Mutations in a minibinder directed at a Rhodococcus opacus short-chain dehydrogenase/reductase

Target sequence: MVGLVNCAGTVMNEATADIALADFTRLHAVHIHGTLVWSQALVRSLDGRPGAIVNVGSIAGQFGHPRRIAYSSAKAAVHSMTKTMAVEWAAQGARVNAVAPG

Starting design, an 88-residue minibinder: SSPGVERLRALAERFAAAARELRPELEISAEIVEEDGVTRLRIRLHDKVKGTNNTVSIRVDDDGNPSDDEPIEADDPDLPIPKLYIAN

The predicted pose of the binder on its target:
Amino acid sequence: MVGLVNCAGTVMNEATADIALADFTRLHAVHIHGTLVWSQALVRSLDGRPGAIVNVGSIAGQFGHPRRIAYSSAKAAVHSMTKTMAVEWAAQGARVNAVAPG
Amino acid sequence: SSPGVERLRALAERFAAAARELRPELEISAEIVEEDGVTRLRIRLHDKVKGTNNTVSIRVDDDGNPSDDEPIEADDPDLPIPKLYIAN
């Protein structure tokens, strides 16, 4: 079996009222696009073999965390993406799960 | 090298090829490197647009399993680095 861990990216602390849209967008690209692309690369590389993907979410993506609107929402998306990838790739023998470190 | 390390090498080569198709702005290498009796999987990401380099090395045992993490060398902390493993 072959595994991938999608490692956590940067965190940003900024009051929601003050965060620039560009910073919000950048943090989403880091976590969401990064998780998607590396997971796609793994699934394509398995060539029908069994595999495992562990995405790094966060408890901040499951509960409100002050000053982390971009990070927390991105990690909530990672948890949702994990569920979709798990359903879609089960037939290829890929198991996809997320961990939620605090 | 062991069969586990050879399986990790083959995965790393296929992974890098797939990743290059998905991220054409990145130069991506994923190599097994043996130095001073230590085997490592080394993934390097060079962003051709930003000119940045991110590198991670993962120490692996004789079966290709991770045995120790090493510090990530990242010019761009916004470019996550994949960590590849074999679980026997």

The site on the target comprises a strand running from M1 to V5, the loop after it, and a helical face that includes R26, V30, V37, W38, A41, L42 and R44. In the starting design, binder strand 4 pairs with the target strand through the backbones of K83, Y85 and A87. Binder helix 1 lies against the helical face, and the loop preceding strand 4 reaches target R26, V30 and W38. All structures and outcomes described here are computed rather than measured, and real binding may differ. Mutations are always in the binder, and each step is made on, and compared with, the current lead, the best design up to that point.

Step 1. Given E27D and K83F, the variant is expected to surpass the starting design in binding the target. Position 27, in strand 1, has no steady target contact with either side chain. In strand 4, F83 keeps the backbone hydrogen bonding of K83 to target V5 but not its packing on target C7, while binder I86 gains contact with target V2. An uncharged side chain may suit this nonpolar stretch better than lysine, although the two mutations cannot be credited separately. Both are carried forward.

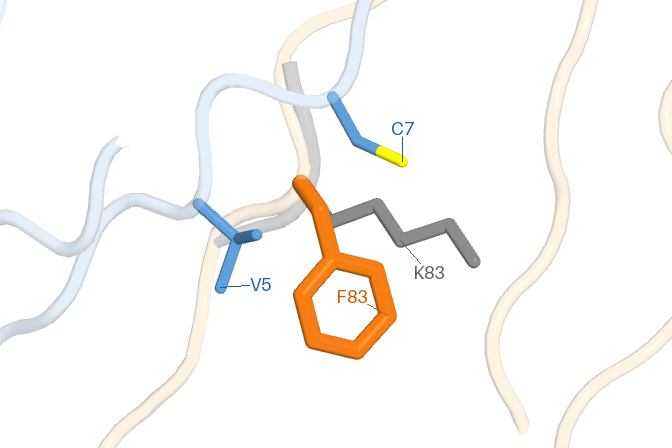
K83F beside target V5 and C7, with the old side chain in gray, the new one in orange and target residues in blue. Only one of the repeated predictions is pictured each time, with dashes for its possible hydrogen bonds; the text goes by what most predictions agree on, which may be fewer bonds.

Step 2. Binding-wise, the variant with L11A and Y85F is predicted to be greatly improved. In helix 1, A11 touches target V2 as the leucine did. In strand 4, F85 retains the tyrosine's backbone pairing with target G3 and its packing on target G3, L4 and V5. Nearby, binder R14 moves from target S45 toward target R49, and binder A18 loses contact with target R44. These changes do not explain so large a gain. Removing a hydroxyl from a greasy surface could help, as could reducing bulk under the helix, but neither is tested alone. This variant becomes the current lead.

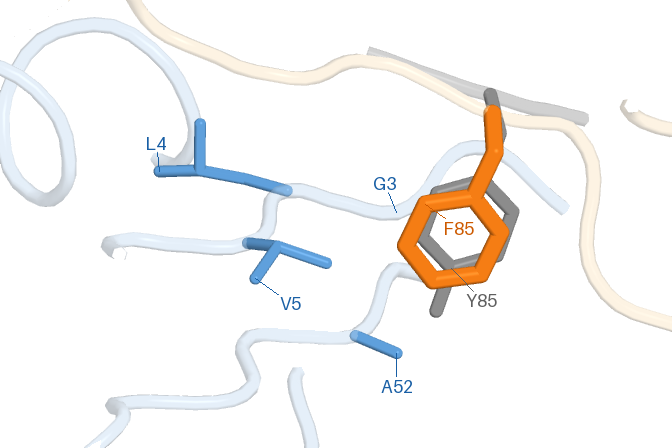
Y85F with target G3, L4, V5 and A52.

Step 3. Together, F15K and L22D leave the design a much weaker binder in the prediction. In the lead, both helix 1 residues lie on the target's helical face, F15 against W38, A41 and L42, and L22 against Q40, A41 and R44. The variant cannot be placed on the target with confidence, so its contacts are unknown. Charged groups are costly to bury, which plausibly accounts for the loss. Neither mutation is kept.

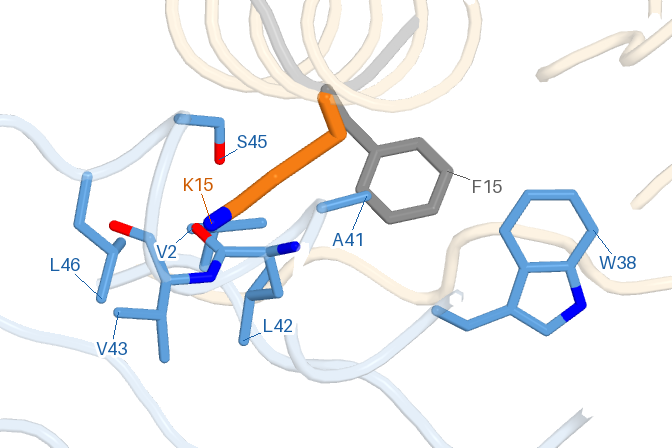
F15K, laid onto the earlier design's pose, near target W38, A41 and L42.

Step 4. With R14E in place, predicted binding falls. R14, in helix 1, rests against target R49 despite their shared positive charge, whereas E14 forms a salt bridge with it. Binder P80 also gains contact with target A8. Both changes look favorable and leave the decline unexplained, although a salt bridge exposed to water often contributes little. The lead retains R14.

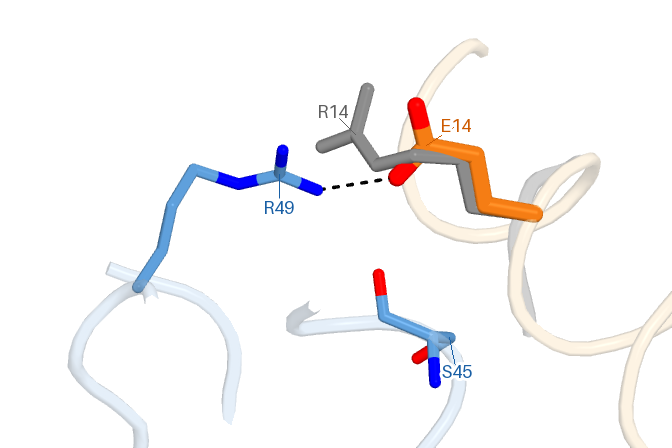
R14E with target S45 and R49.

Step 5. The modelled affinity of the variant carrying D78E and P82H is seemingly far lower than that of the current lead. Both positions are in the loop before strand 4. D78 packs against target R26 and V30 and forms a salt bridge with R26; the longer E78 keeps only the packing on R26. H82 retains the proline's contact with target W38, adds a hydrogen bond to it and reaches target L4. The missing salt bridge, or greater loop flexibility without proline, may outweigh these additions. The lead is unchanged.

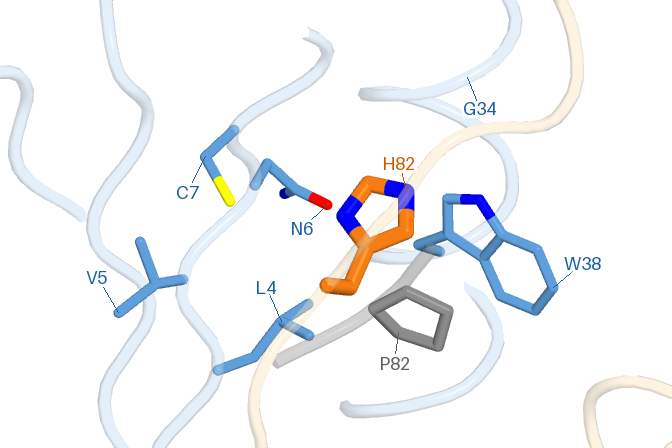
P82H among target L4, V5, C7 and W38.

Step 6. The variant with A19K and D78E is computed to engage the target much less strongly than the current lead does. No reliable bound arrangement emerges. A19 lies in helix 1 directly against target W38, where a long, charged lysine may not fit, and D78E again alters the partner of target R26. Both variants containing E78 fare badly, but each has a second mutation that could be responsible. Both mutations are discarded.

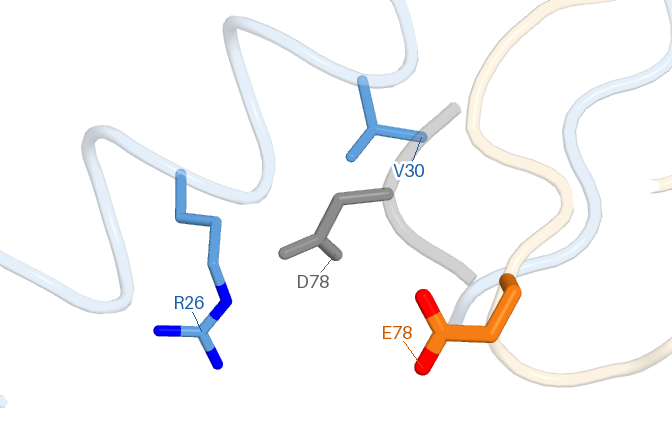
D78E, laid onto the earlier design's pose, with target R26 and V30.

Step 7. Given F15Y and L45F, the variant is expected to fall far short of the current lead. Y15 keeps the contacts of F15 with target A41 and L42, but trades target W38 for target L4. In strand 2, F45 packs on target W38 as L45 did, and binder L26 now touches that tryptophan too. The added hydroxyl may be unwelcome in a nonpolar pocket, or the two rings may crowd each other; this step cannot distinguish the possibilities. The pair is not adopted.

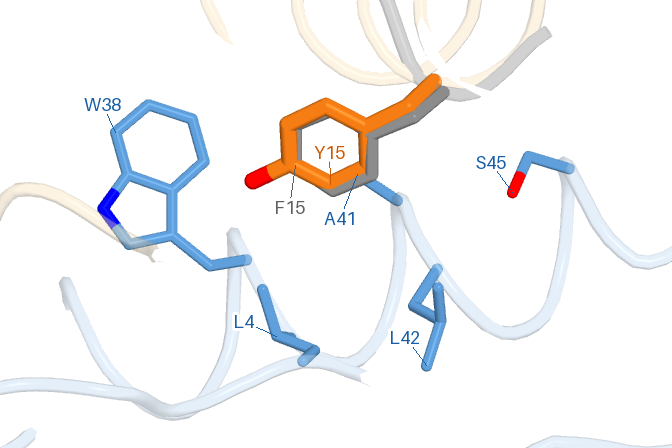
F15Y with target L4, W38, A41 and L42.

Step 8. In terms of predicted binding, the A11S variant is essentially unchanged. Serine touches target V2 just as alanine does, and binder P80 picks up target A8. This helix 1 position appears to accept a small side chain with or without a hydroxyl. A11 stays in the lead.

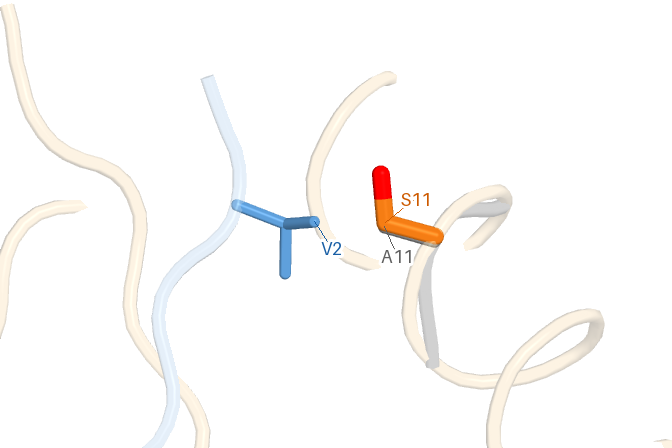
A11S next to target V2.

Step 9. L84K leaves the design with much weaker predicted binding. L84, in strand 4, packs against target L4, whereas K84 contacts target V5 and pairs with its backbone. Binder I86 takes over the pairing with target G3 from F85, which leaves target G3 and L4 for target V2. The strand thus appears to slip by one residue. Because side chains alternate between the faces of a strand, such a shift rearranges its packing, and the leucine probably helps to hold the original register. L84 is retained.

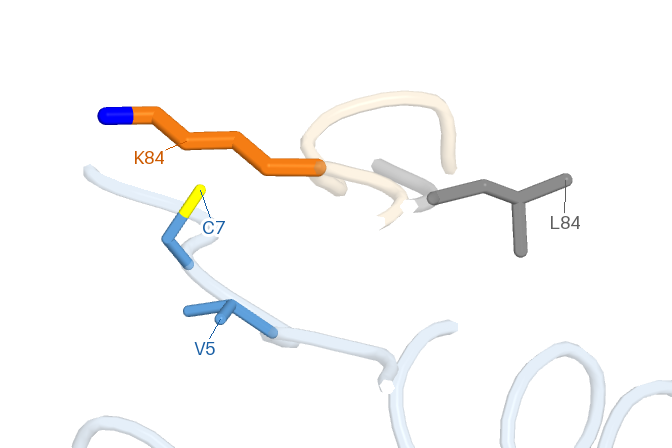
L84K with target V5 and C7, the old binder laid onto the new pose.

Step 10. With F15V and P82Y in place, modelled binding falls sharply. The smaller V15 still touches target W38 and L42 but no longer reaches target A41. Y82 gives up the proline's packing on target W38 and only grazes target V5, N6 and C7. Binder P80 also loses its backbone hydrogen bond to target W38, and F85 loses target L4. An underfilled pocket and a disturbed loop may both contribute. Neither mutation goes forward.

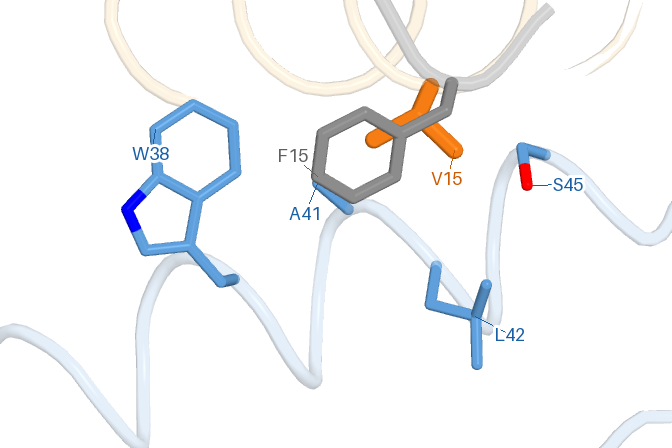
F15V with target W38, A41, L42 and S45.

Step 11. The predicted affinity of the I81V variant is seemingly higher than that of the current lead. Isoleucine and valine at this loop position both make only glancing contact with target W38. Neighboring P80 gains packing on target A8, so the smaller side chain may let the loop settle closer. That contact also appears with R14E and A11S without any benefit, however, and is not a sufficient explanation. I81V joins the lead.

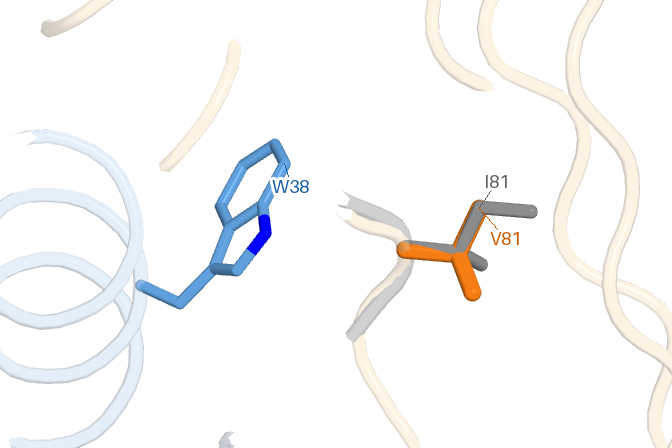
I81V beside target W38.

Step 12. The variant with F15L and F83I is modelled as engaging the target far less strongly than the current lead. L15 touches the same target residues as F15, namely W38, A41 and L42. I83 preserves the backbone pairing with target V5 and the packing on target C7 that F83 shows in this lead, and adds packing on V5. Binder R14 shifts from target R49 to S45, and P80 loses target A8. With the main partners preserved, the contacts say little about the size of the drop; an aliphatic side chain may fill one or both sites less well than a flat ring. The lead keeps both phenylalanines.

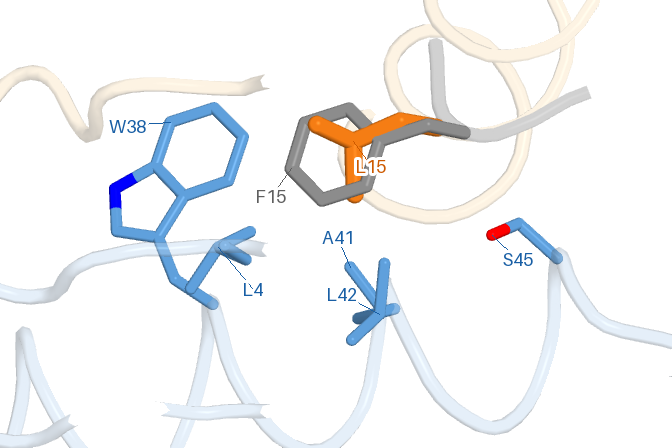
F15L with target L4, W38, A41 and L42.

Step 13. Given L45F alone, the variant is expected roughly to equal the current lead. Either side chain packs on target W38 from strand 2. Binder F15, L22 and L26 gain contacts with target L4, V37 and W38, respectively, to no evident advantage. This tolerance suggests that the loss in step 7 arose from F15Y, by itself or in combination with F45. The lead keeps L45.

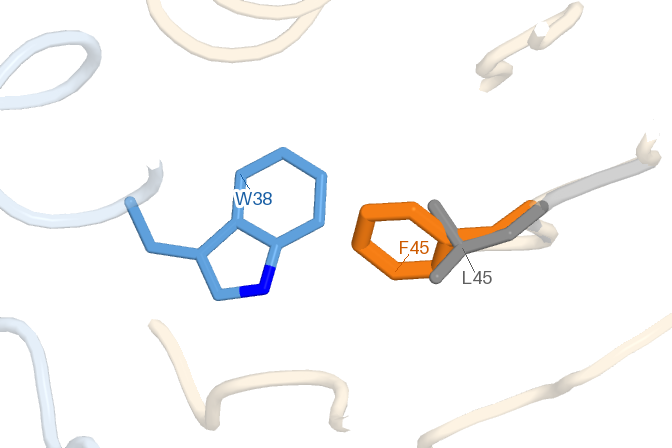
L45F against target W38.

Step 14. Binding-wise, the variant with L22D and F85I is predicted to be severely impaired. As in step 3, which also included L22D, the model finds no convincing placement. Aspartate removes the leucine that covers target Q40, A41 and R44 and is poorly suited to a helix, while isoleucine removes the ring lying over target G3 and V5. Either could be damaging, and neither is kept.

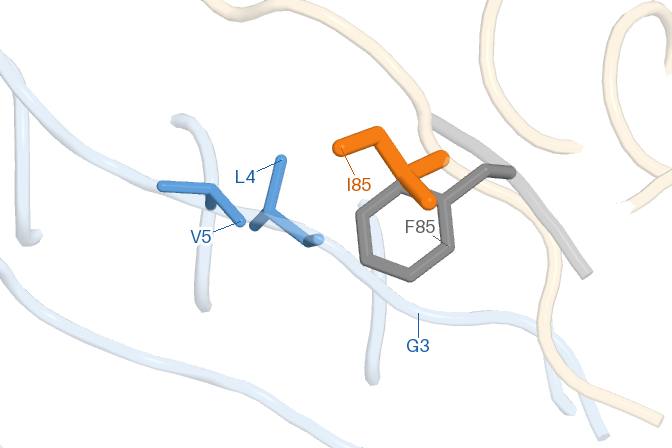
F85I, laid onto the earlier design's pose, with target G3, L4 and V5.

Step 15. L22Y and L45K together leave the design a far weaker binder by prediction. Y22 still packs on target Q40 and R44 and adds a hydrogen bond to Q40, but loses target A41. K45 remains against target W38, bringing a charge to a position where leucine and phenylalanine serve equally well. Binder P77 also loses its backbone hydrogen bond to target T10. Poorer nonpolar packing probably outweighs the new hydrogen bond. The lead stays as it is.

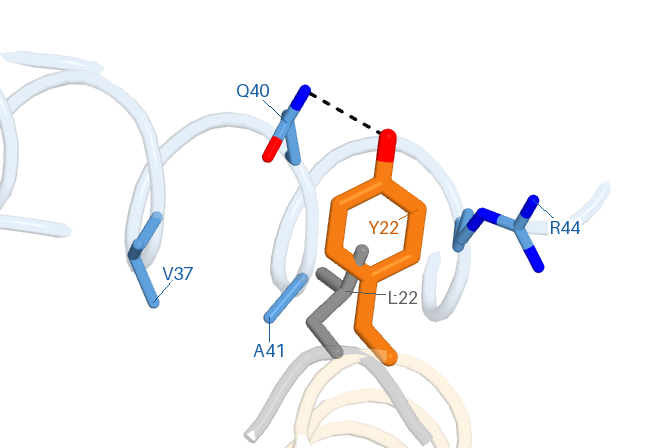
L22Y with target V37, Q40, A41 and R44.

Step 16. With V81H and F83E in place, computed binding falls steeply. Like valine, H81 only brushes target W38, and it also lightly touches target V5 and C7. E83 keeps the backbone pairing with target V5 and the contact with target C7, while binder P80 moves from target A8 to V30. The strand remains paired, so the cost may lie in placing a carboxylate by nonpolar residues or in enlarging position 81. Both mutations are dropped.

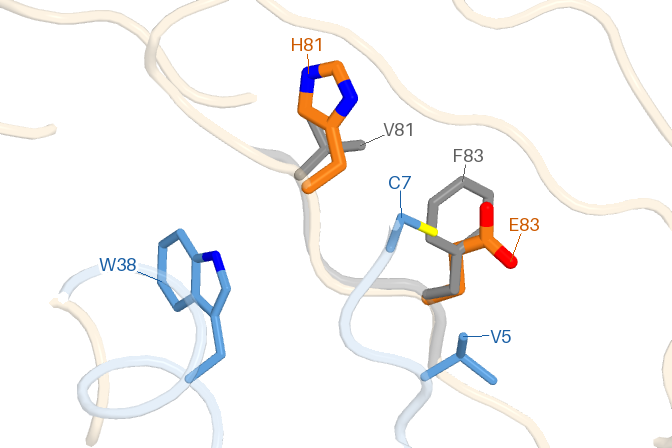
F83E and V81H with target V5, C7 and W38.

Step 17. The expected affinity of the variant with R14N and F15M is seemingly much lower than that of the current lead. N14 loses the arginine's contact with target R49 and scarcely reaches target S45. M15 retains target W38, A41 and L42, so, as with leucine, reaching the same partners does not ensure the same result. Flexible methionine may fit less snugly than phenylalanine, and asparagine may weaken the helix. Neither is carried forward.

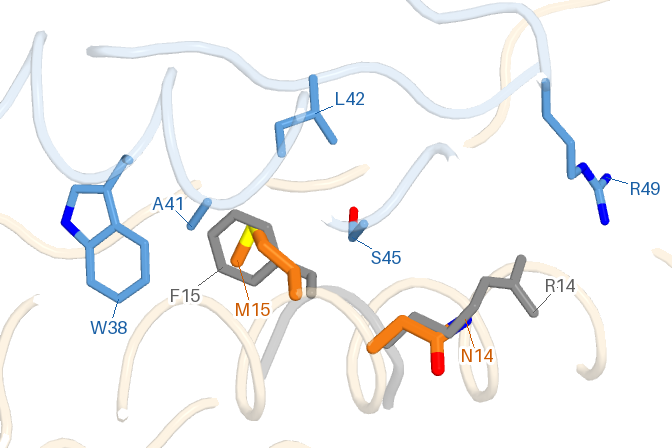
F15M and R14N with target W38, A41, L42, S45 and R49.

The best design overall is the lead from step 11. It carries L11A, E27D, I81V, K83F and Y85F, has a confidently modelled interface, and is predicted to bind far better than the starting design.

Final sequence: SSPGVERLRAAAERFAAAARELRPELDISAEIVEEDGVTRLRIRLHDKVKGTNNTVSIRVDDDGNPSDDEPIEADDPDLPVPFLFIAN

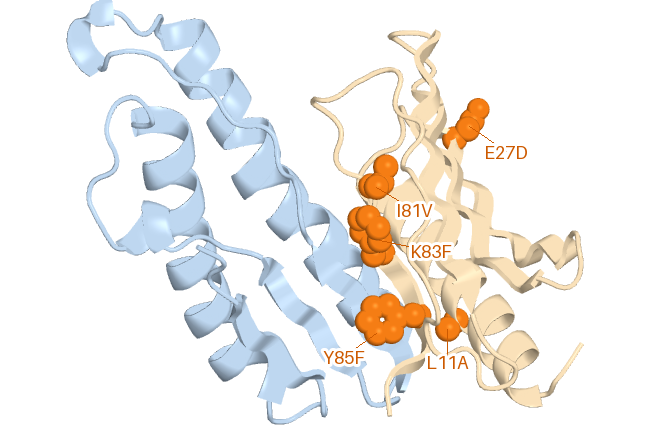
The final complex, with the target in pale blue, the binder in pale orange and side chains that differ from the start as orange spheres.

For this target, the predictions favor a binder strand paired in register with target V5, G3 and M1 through positions 83, 85 and 87, with phenylalanine at 83 and 85 and leucine at 84 against target L4. On the helical face, they favor F15 against target W38, A41 and L42, alanine at 19, L22 over target A41, and leucine or phenylalanine at 45. Every variant that replaces F15 fares much worse, though each includes another mutation. Position 11 accepts alanine or serine, and position 14 does better with arginine than with glutamate. In the loop, the preferred arrangement has D78 paired with target R26, prolines at 80 and 82 beside target W38, and valine rather than isoleucine at 81. The predictions argue against charges at the nonpolar contacts, against mutations that shift the strand, and against giving up close packing for an extra hydrogen bond or salt bridge.